# Substitutions at the interface between a nanobody and a PadR regulator

A lone arginine projects from a strand of the target, a PadR-family transcriptional regulator from Thermoprotei. It belongs to a mixed site of strands, loops and helices, where charged side chains lie among prolines and valines. The binder designed against it is a nanobody of 116 residues.

Target sequence: MSDTKALERLRKKLTIENLWLYIIKIMMDEAKPLKAYDLKVKLRERFEINPPAVTVYTVIYRMNREGLLVKRVVKEETFYEPTNKGIEAFKQGVLFIEETLAKLKI

Starting nanobody: EVQLVESGGGLVQAGGSLRLSCAASGSISDSLYMGWYRQAPGKQRVVVASISDKGFALYSNSVKGRFTISRDNAKNTVYLQMNSLKPEDTAVYYCWLLSNKDGDYWGQGTQVTVSS

In silico complex, binder last:
């Protein structure tokens, strides 16, 4: 069974094109700072989202530039944690999705 | 060399509270994160909570709203206030410290047992 192009675009828009939502959720739930590889694994395990590694790094880079997460270096390894700005943006994003879904319900 | 010493574990009834403490001693370069892991019998060690050197705390879903982590940077000590304890919280609780230069340090663990 194939999706229409419109549905396929919606699926991408809600998942891989807004990966930051899922990354913030993972960081909040895992209760410790995480490496990029950990985030890639958790995206697959928790959400069945399996982006290429380069996509995860690109999203993390943009999130850091926007102040949604910070990086810390420990013994040549980079770890990431969310910021208060990132968590607040996540909460607002979830609220927006809930409100949008309510308006679209048949 | 850093040594982590946990205290505050014990036996408690369901619904009760415990407060764990972990003091870090020795030559600590920079402790970016301190926290708590736990290991239930027959299970893998999992994270419970962590707190950054700037006071930013994160919690696993299973303990959110019940546990509170805090740290005193002057004393190099991390605390875990555990309220509304459940039998599922029964585990050995390990103090954890992540140093920017040295990596992970672990305590020896303290037993927490929650009876129904």

No affinity measurements underlie this account; structures and outcomes alike are computed predictions. Numbering is sequential along each chain and follows no antibody convention. Each variant carries script-chosen substitutions in the binder and is compared with its parent, the best design so far.

## Aspartate 53 to serine

Binder Asp53, in CDR2, forms a salt bridge with target Arg72. On changing it to serine, predicted binding suffers greatly. No reliable pose emerges, plausibly because a neutral hydroxyl cannot replace the charge pairing. Aspartate stays.

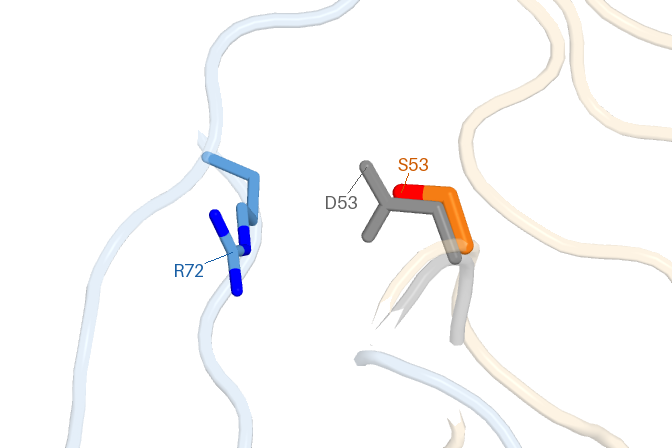
Aspartate 53 to serine beside target Arg72, with the old side chain gray, the new one orange and the target blue. Each close-up shows one of several predicted models, with close polar atoms joined by dashes; the text goes by what most predictions agree on, which may be fewer bonds.

## Asparagine 100 to aspartate

In CDR3, binder Asn100 makes a backbone-to-backbone hydrogen bond with target Lys75. In terms of predicted binding, the aspartate variant is essentially unchanged and is not adopted. The bond persists, as suits a contact that uses no side chain. Elsewhere, binder Ser50 loses its backbone bond to target Ala31, and binder Asn61 its packing against target Asp29.

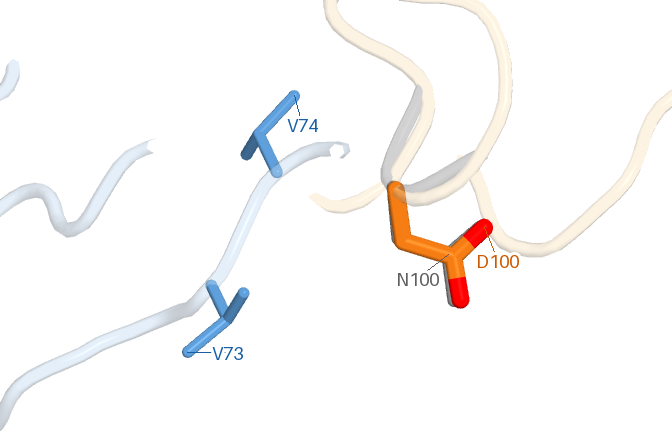
Asparagine 100 to aspartate, with target Val73 and Val74.

## Leucine 98 to tryptophan, lysine 101 to alanine

Also in CDR3, Leu98 rests against target Val74, while Lys101 grazes target Lys75. With tryptophan and alanine installed, the nanobody is expected to be an inferior binder. It cannot be placed with confidence and is set aside. The indole may be too bulky, although neither substitution is isolated here.

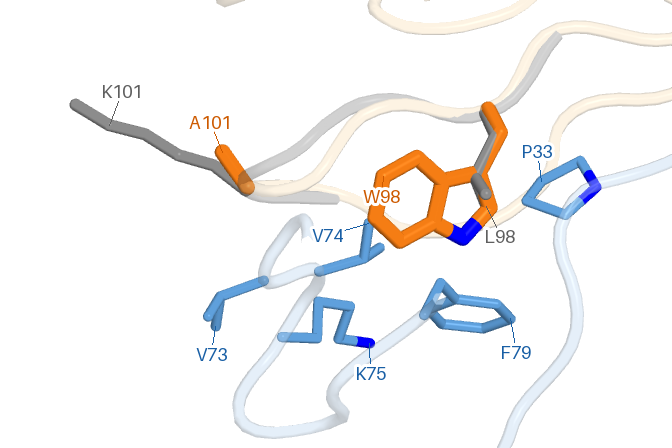
Leucine 98 to tryptophan and lysine 101 to alanine, overlaid on the earlier pose near target Val74 and Lys75.

## Tyrosines 33 and 59 to phenylalanine

Binder Tyr33, in CDR1, lies against target Pro33, Arg72 and Glu81 and hydrogen-bonds to the glutamate. Tyr59, in CDR2, skims target Met28, Asp29 and Ala31. Where both become phenylalanine, computed affinity slips, so the tyrosines remain. The pose is uncertain, but losing the hydrogen-bond donor at position 33 is a reasonable explanation.

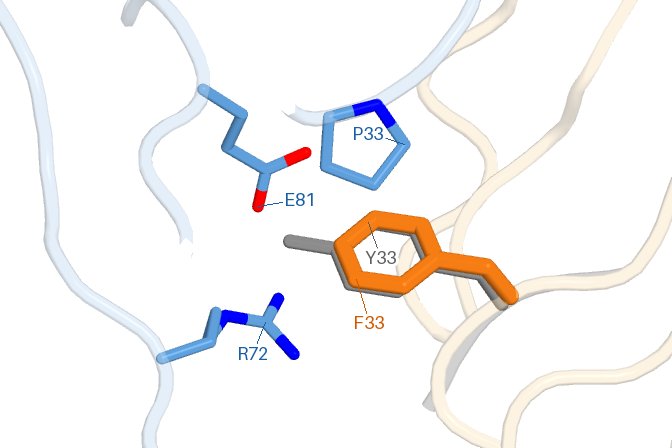
Tyrosine 33 to phenylalanine, with target Pro33, Arg72 and Glu81.

## Leucines 58 and 98 to tyrosine

Binder Leu58, in CDR2, contacts target Ala31, Lys32 and Pro82, and binder Leu98 meets target Val74. As a variant of the best design so far, the double tyrosine is predicted to bind far more weakly and is dropped. No convincing complex results, perhaps because one or both rings crowd surfaces that accommodate leucine.

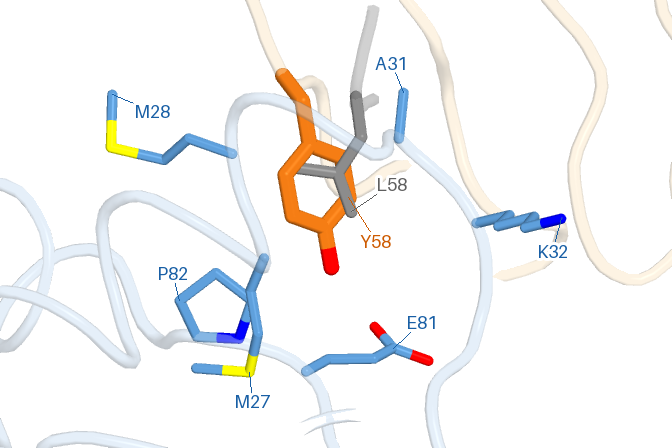
Leucine 58 to tyrosine, near target Met28, Ala31, Lys32 and Pro82.

## Tyrosine 33 to glutamate, leucine 58 to methionine

This pair replaces the binder ring bonded to target Glu81 and the leucine beside target Ala31 and Pro82. Modelled binding suffers severely, and neither substitution is kept. Without a trustworthy pose the cause is conjectural, but glutamate would remove aromatic packing and bring a like charge toward Glu81.

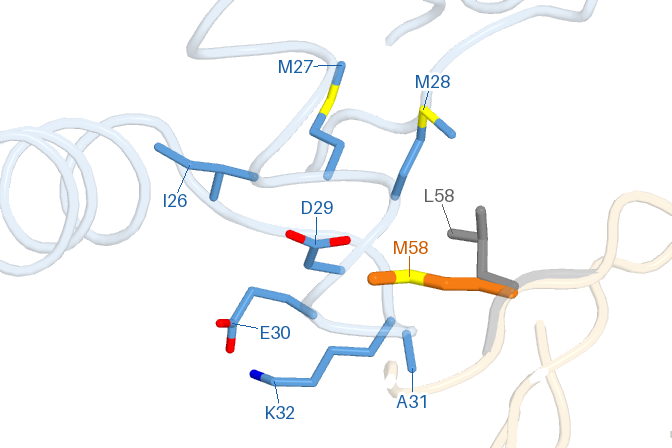
Leucine 58 to methionine, superimposed on the earlier pose near target Met28, Ala31 and Lys32.

## Serine 50 to alanine, tyrosine 59 to methionine

Ser50, in CDR2, bonds to the backbone of target Ala31 through both its own backbone and its hydroxyl; binder Tyr59 brushes the same region. In predicted binding, this variant is badly impaired and is discarded. Its placement is unresolved. The missing serine hydroxyl may matter, though methionine could share the responsibility.

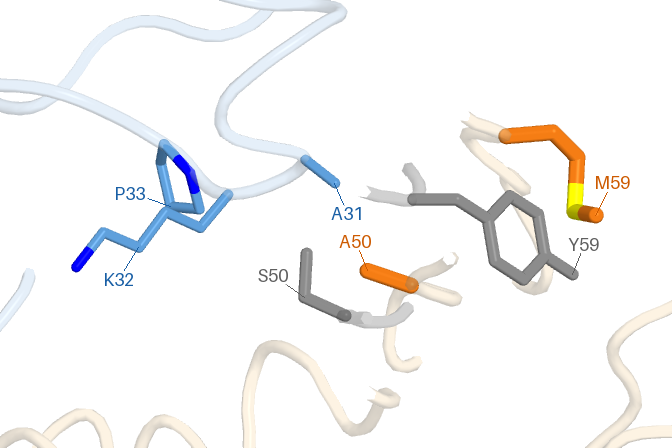
Serine 50 to alanine and tyrosine 59 to methionine, with target Ala31, Lys32 and Pro33.

## Phenylalanine 56 to aspartate

Phe56, in CDR2, leans on target Pro82 and Ile87. With aspartate installed, the binder is predicted to be far inferior, leaving the starting design in place. No dependable pose is found. A carboxylate is probably costly to bury against this nonpolar patch, particularly near target Glu81.

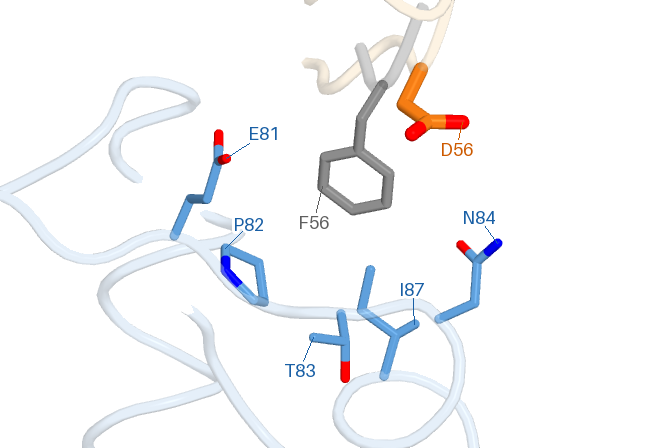
Phenylalanine 56 to aspartate, near target Glu81, Pro82 and Ile87.

## Tyrosine 33 to tryptophan, asparagine 100 to serine

Binder Tyr33 contacts target Pro33, Arg72 and Glu81, and binder Asn100 holds the backbone of target Lys75. Where tryptophan and serine replace them, predicted affinity climbs, and both are carried forward.

Trp33 keeps the tyrosine's contacts, including the hydrogen bond, and also reaches target Phe79; Ser100 retains the backbone bond. Binder Val47 and Leu58 lose their packing against target Lys32, and binder Ser50 its backbone-to-backbone bond. A broader ring that still donates a hydrogen bond could explain the gain, but its effect cannot be separated from the serine's.

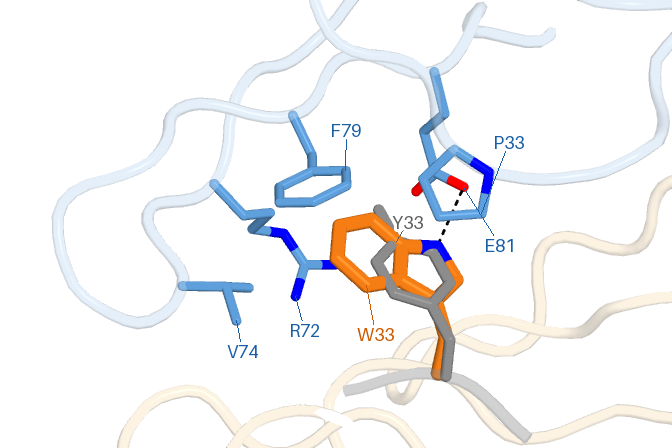
Tyrosine 33 to tryptophan, among target Pro33, Arg72, Val74, Phe79 and Glu81.

## Phenylalanine 56 to aspartate, leucine 98 to proline

Binder Phe56 now covers target Pro82, Thr83, Asn84 and Ile87, while binder Leu98 still meets target Val74. Relative to the best design so far, this variant is a much weaker predicted binder and is rejected. It has no well-defined pose. Aspartate is already unfavorable alone, and proline may additionally distort CDR3.

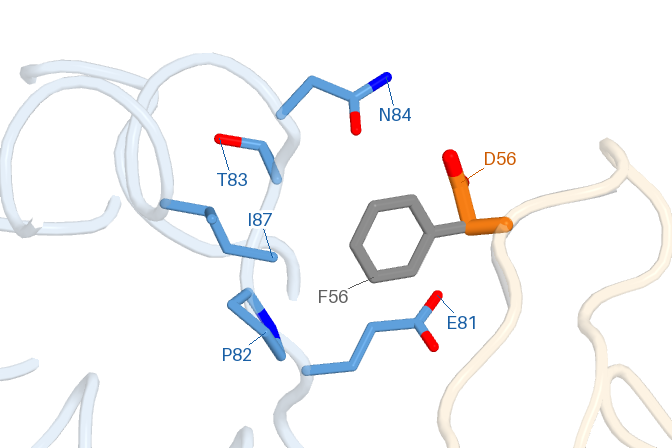
Phenylalanine 56 to aspartate, overlaid on the earlier pose beside target Pro82, Thr83, Asn84 and Ile87.

## Phenylalanine 56 to serine, aspartate 102 to arginine

Binder Phe56 occupies that same patch, whereas Asp102, in CDR3, scarcely reaches target Lys75. With this pair, computed binding suffers, and the parent stands. Ser56 only grazes target Glu81 and Pro82, and Arg102 remains marginal, suggesting a cost from lost nonpolar contact.

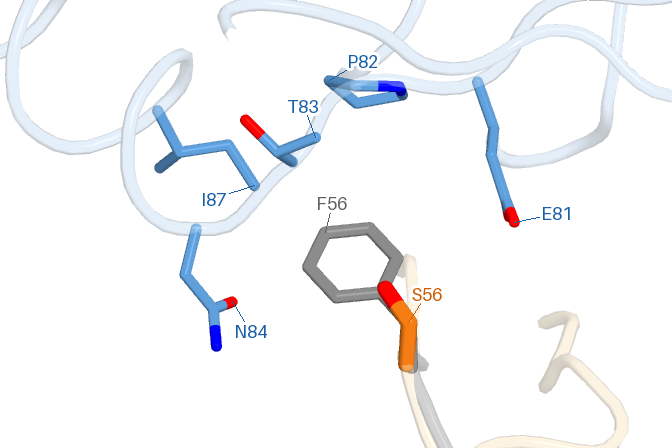
Phenylalanine 56 to serine, near target Glu81, Pro82 and Ile87.

## Phenylalanine 56 to isoleucine, leucine 58 to tryptophan

Both binder residues contact target Pro82, and Leu58 also touches target Ala31. As to binding, the variant is predicted to be heavily impaired and is not retained. Trp58 adds target Met28 and Ile87 to its contacts, but Ile56 makes only glancing ones. Binder Trp33 loses its packing with target Phe79, and binder Trp96 with target Pro33, so the added bulk may unsettle the wider interface.

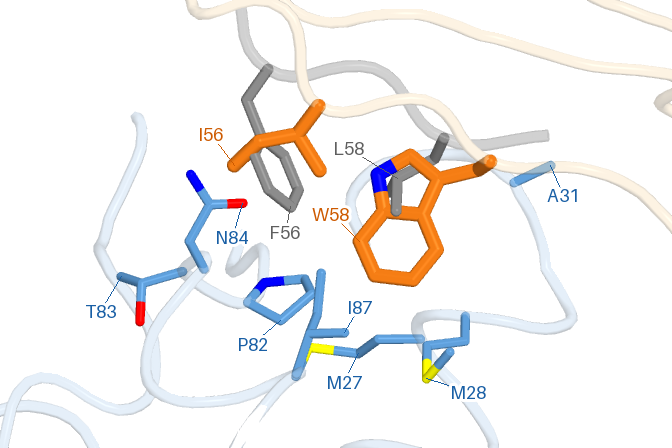
Leucine 58 to tryptophan and phenylalanine 56 to isoleucine, with target Met28, Ala31, Pro82 and Ile87.

## Leucine 98 to valine

Binder Leu98 sits against target Val74. With valine installed, the nanobody is expected to be a superior binder and becomes the best design so far. Val98 preserves the contact, and binder Trp33 now packs against Val74 too. The shorter side chain may let these surfaces settle closer together.

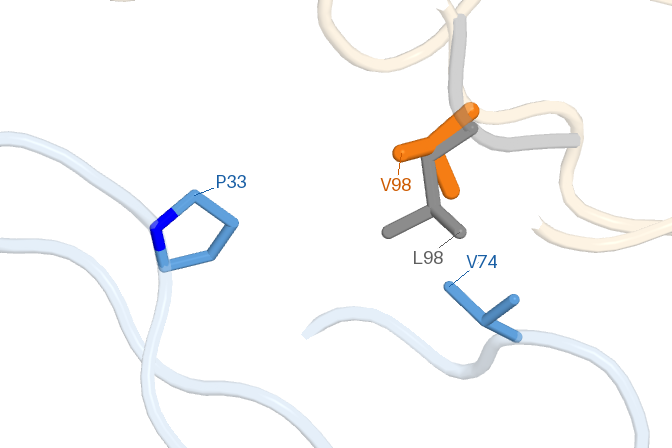
Leucine 98 to valine, with target Pro33 and Val74.

## Serine 52 to tryptophan, tyrosine 59 to phenylalanine

In CDR2, Ser52 lightly touches target Arg72 and Glu81, and Tyr59 skims target Met28 and Ala31. Where these substitutions are made, modelled affinity falls steeply, and neither is kept. Trp52 packs against and hydrogen-bonds to target Glu81, while Phe59 stays peripheral. These contacts do not explain the loss.

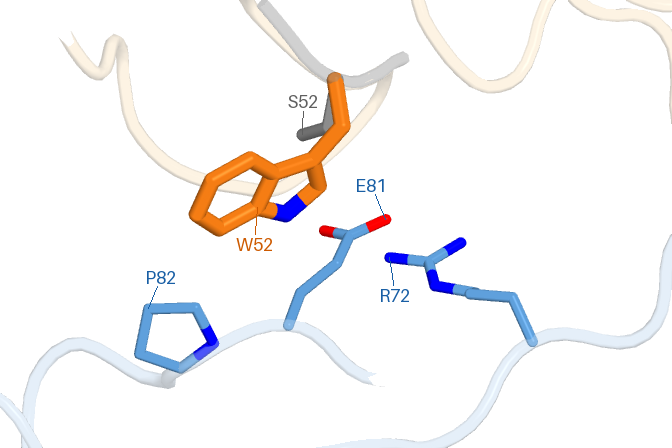
Serine 52 to tryptophan, with target Arg72, Glu81 and Pro82.

## Lysine 101 to alanine, aspartate 102 to glutamine

Both CDR3 residues make only faint contact with target Lys75. The variant is predicted to bind about as effectively as the best design so far, which it does not replace. The new side chains are equally marginal, suggesting that this pair of charges contributes little.

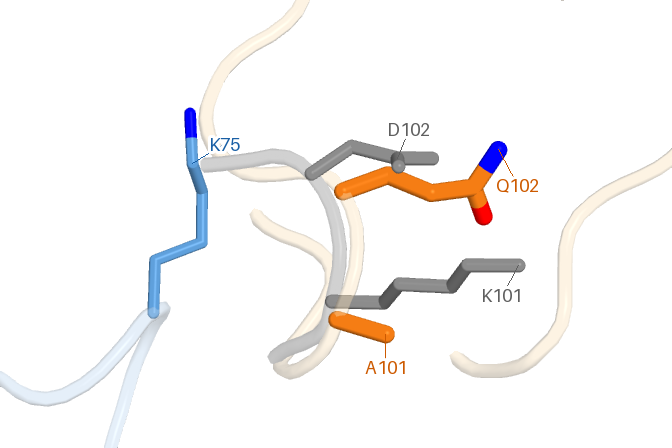
Lysine 101 to alanine and aspartate 102 to glutamine, beside target Lys75.

## Phenylalanine 56 to valine, serine 99 to methionine

Binder Phe56 lies across target Pro82, Thr83, Asn84 and Ile87, and Ser99, in CDR3, brushes target Val74. On making both substitutions, predicted binding improves, and they are kept. Val56 merely skims its patch, and Met99 hardly touches Val74. Binder Asn61 loses its hydrogen bond to target Asp29, and binder Asp53 comes near the like charge of target Glu81. The contacts leave the gain unexplained, and neither substitution can be credited alone.

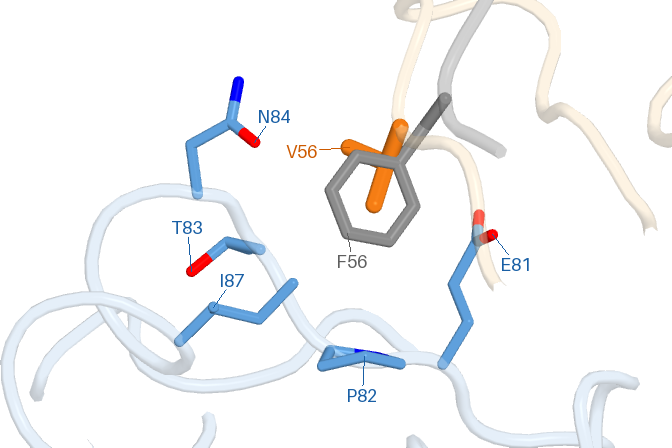
Phenylalanine 56 to valine, near target Pro82, Asn84 and Ile87.

## What the predictions favor

The best design overall carries Trp33, Val56, Val98, Met99 and Ser100, and is predicted to bind far better than the starting nanobody.

Final sequence: EVQLVESGGGLVQAGGSLRLSCAASGSISDSLWMGWYRQAPGKQRVVVASISDKGVALYSNSVKGRFTISRDNAKNTVYLQMNSLKPEDTAVYYCWLVMSKDGDYWGQGTQVTVSS

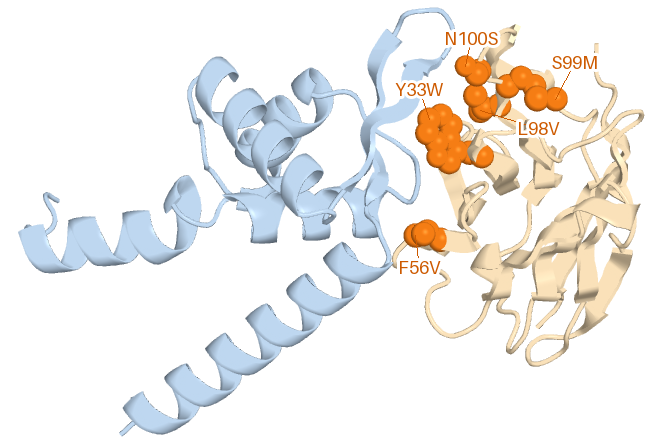
The whole final complex, with the target pale blue, the binder pale orange and side chains that differ from the start as orange spheres.

The predictions favor an aromatic hydrogen-bond donor at binder position 33, facing target Pro33, Phe79 and Glu81, and aspartate at 53 to pair with target Arg72. They favor compact valine at 98 against target Val74, and retention of binder Leu58 and Ser50 beside target Ala31, although those two are altered only in paired substitutions. Binder Val47, Asn61 and Trp96 supply further packing but are untested. Position 100 bonds through its backbone and accepts several small polar residues, while 101 and 102 tolerate joint neutralization.

Binder position 56 needs no aromatic ring: valine is favored alongside Met99, whereas aspartate is strongly disfavored. On the less certain evidence of paired substitutions, the predictions also argue against serine at 56, phenylalanine or glutamate at 33, proline at 98, and large aromatic side chains at 52, 58 or 98.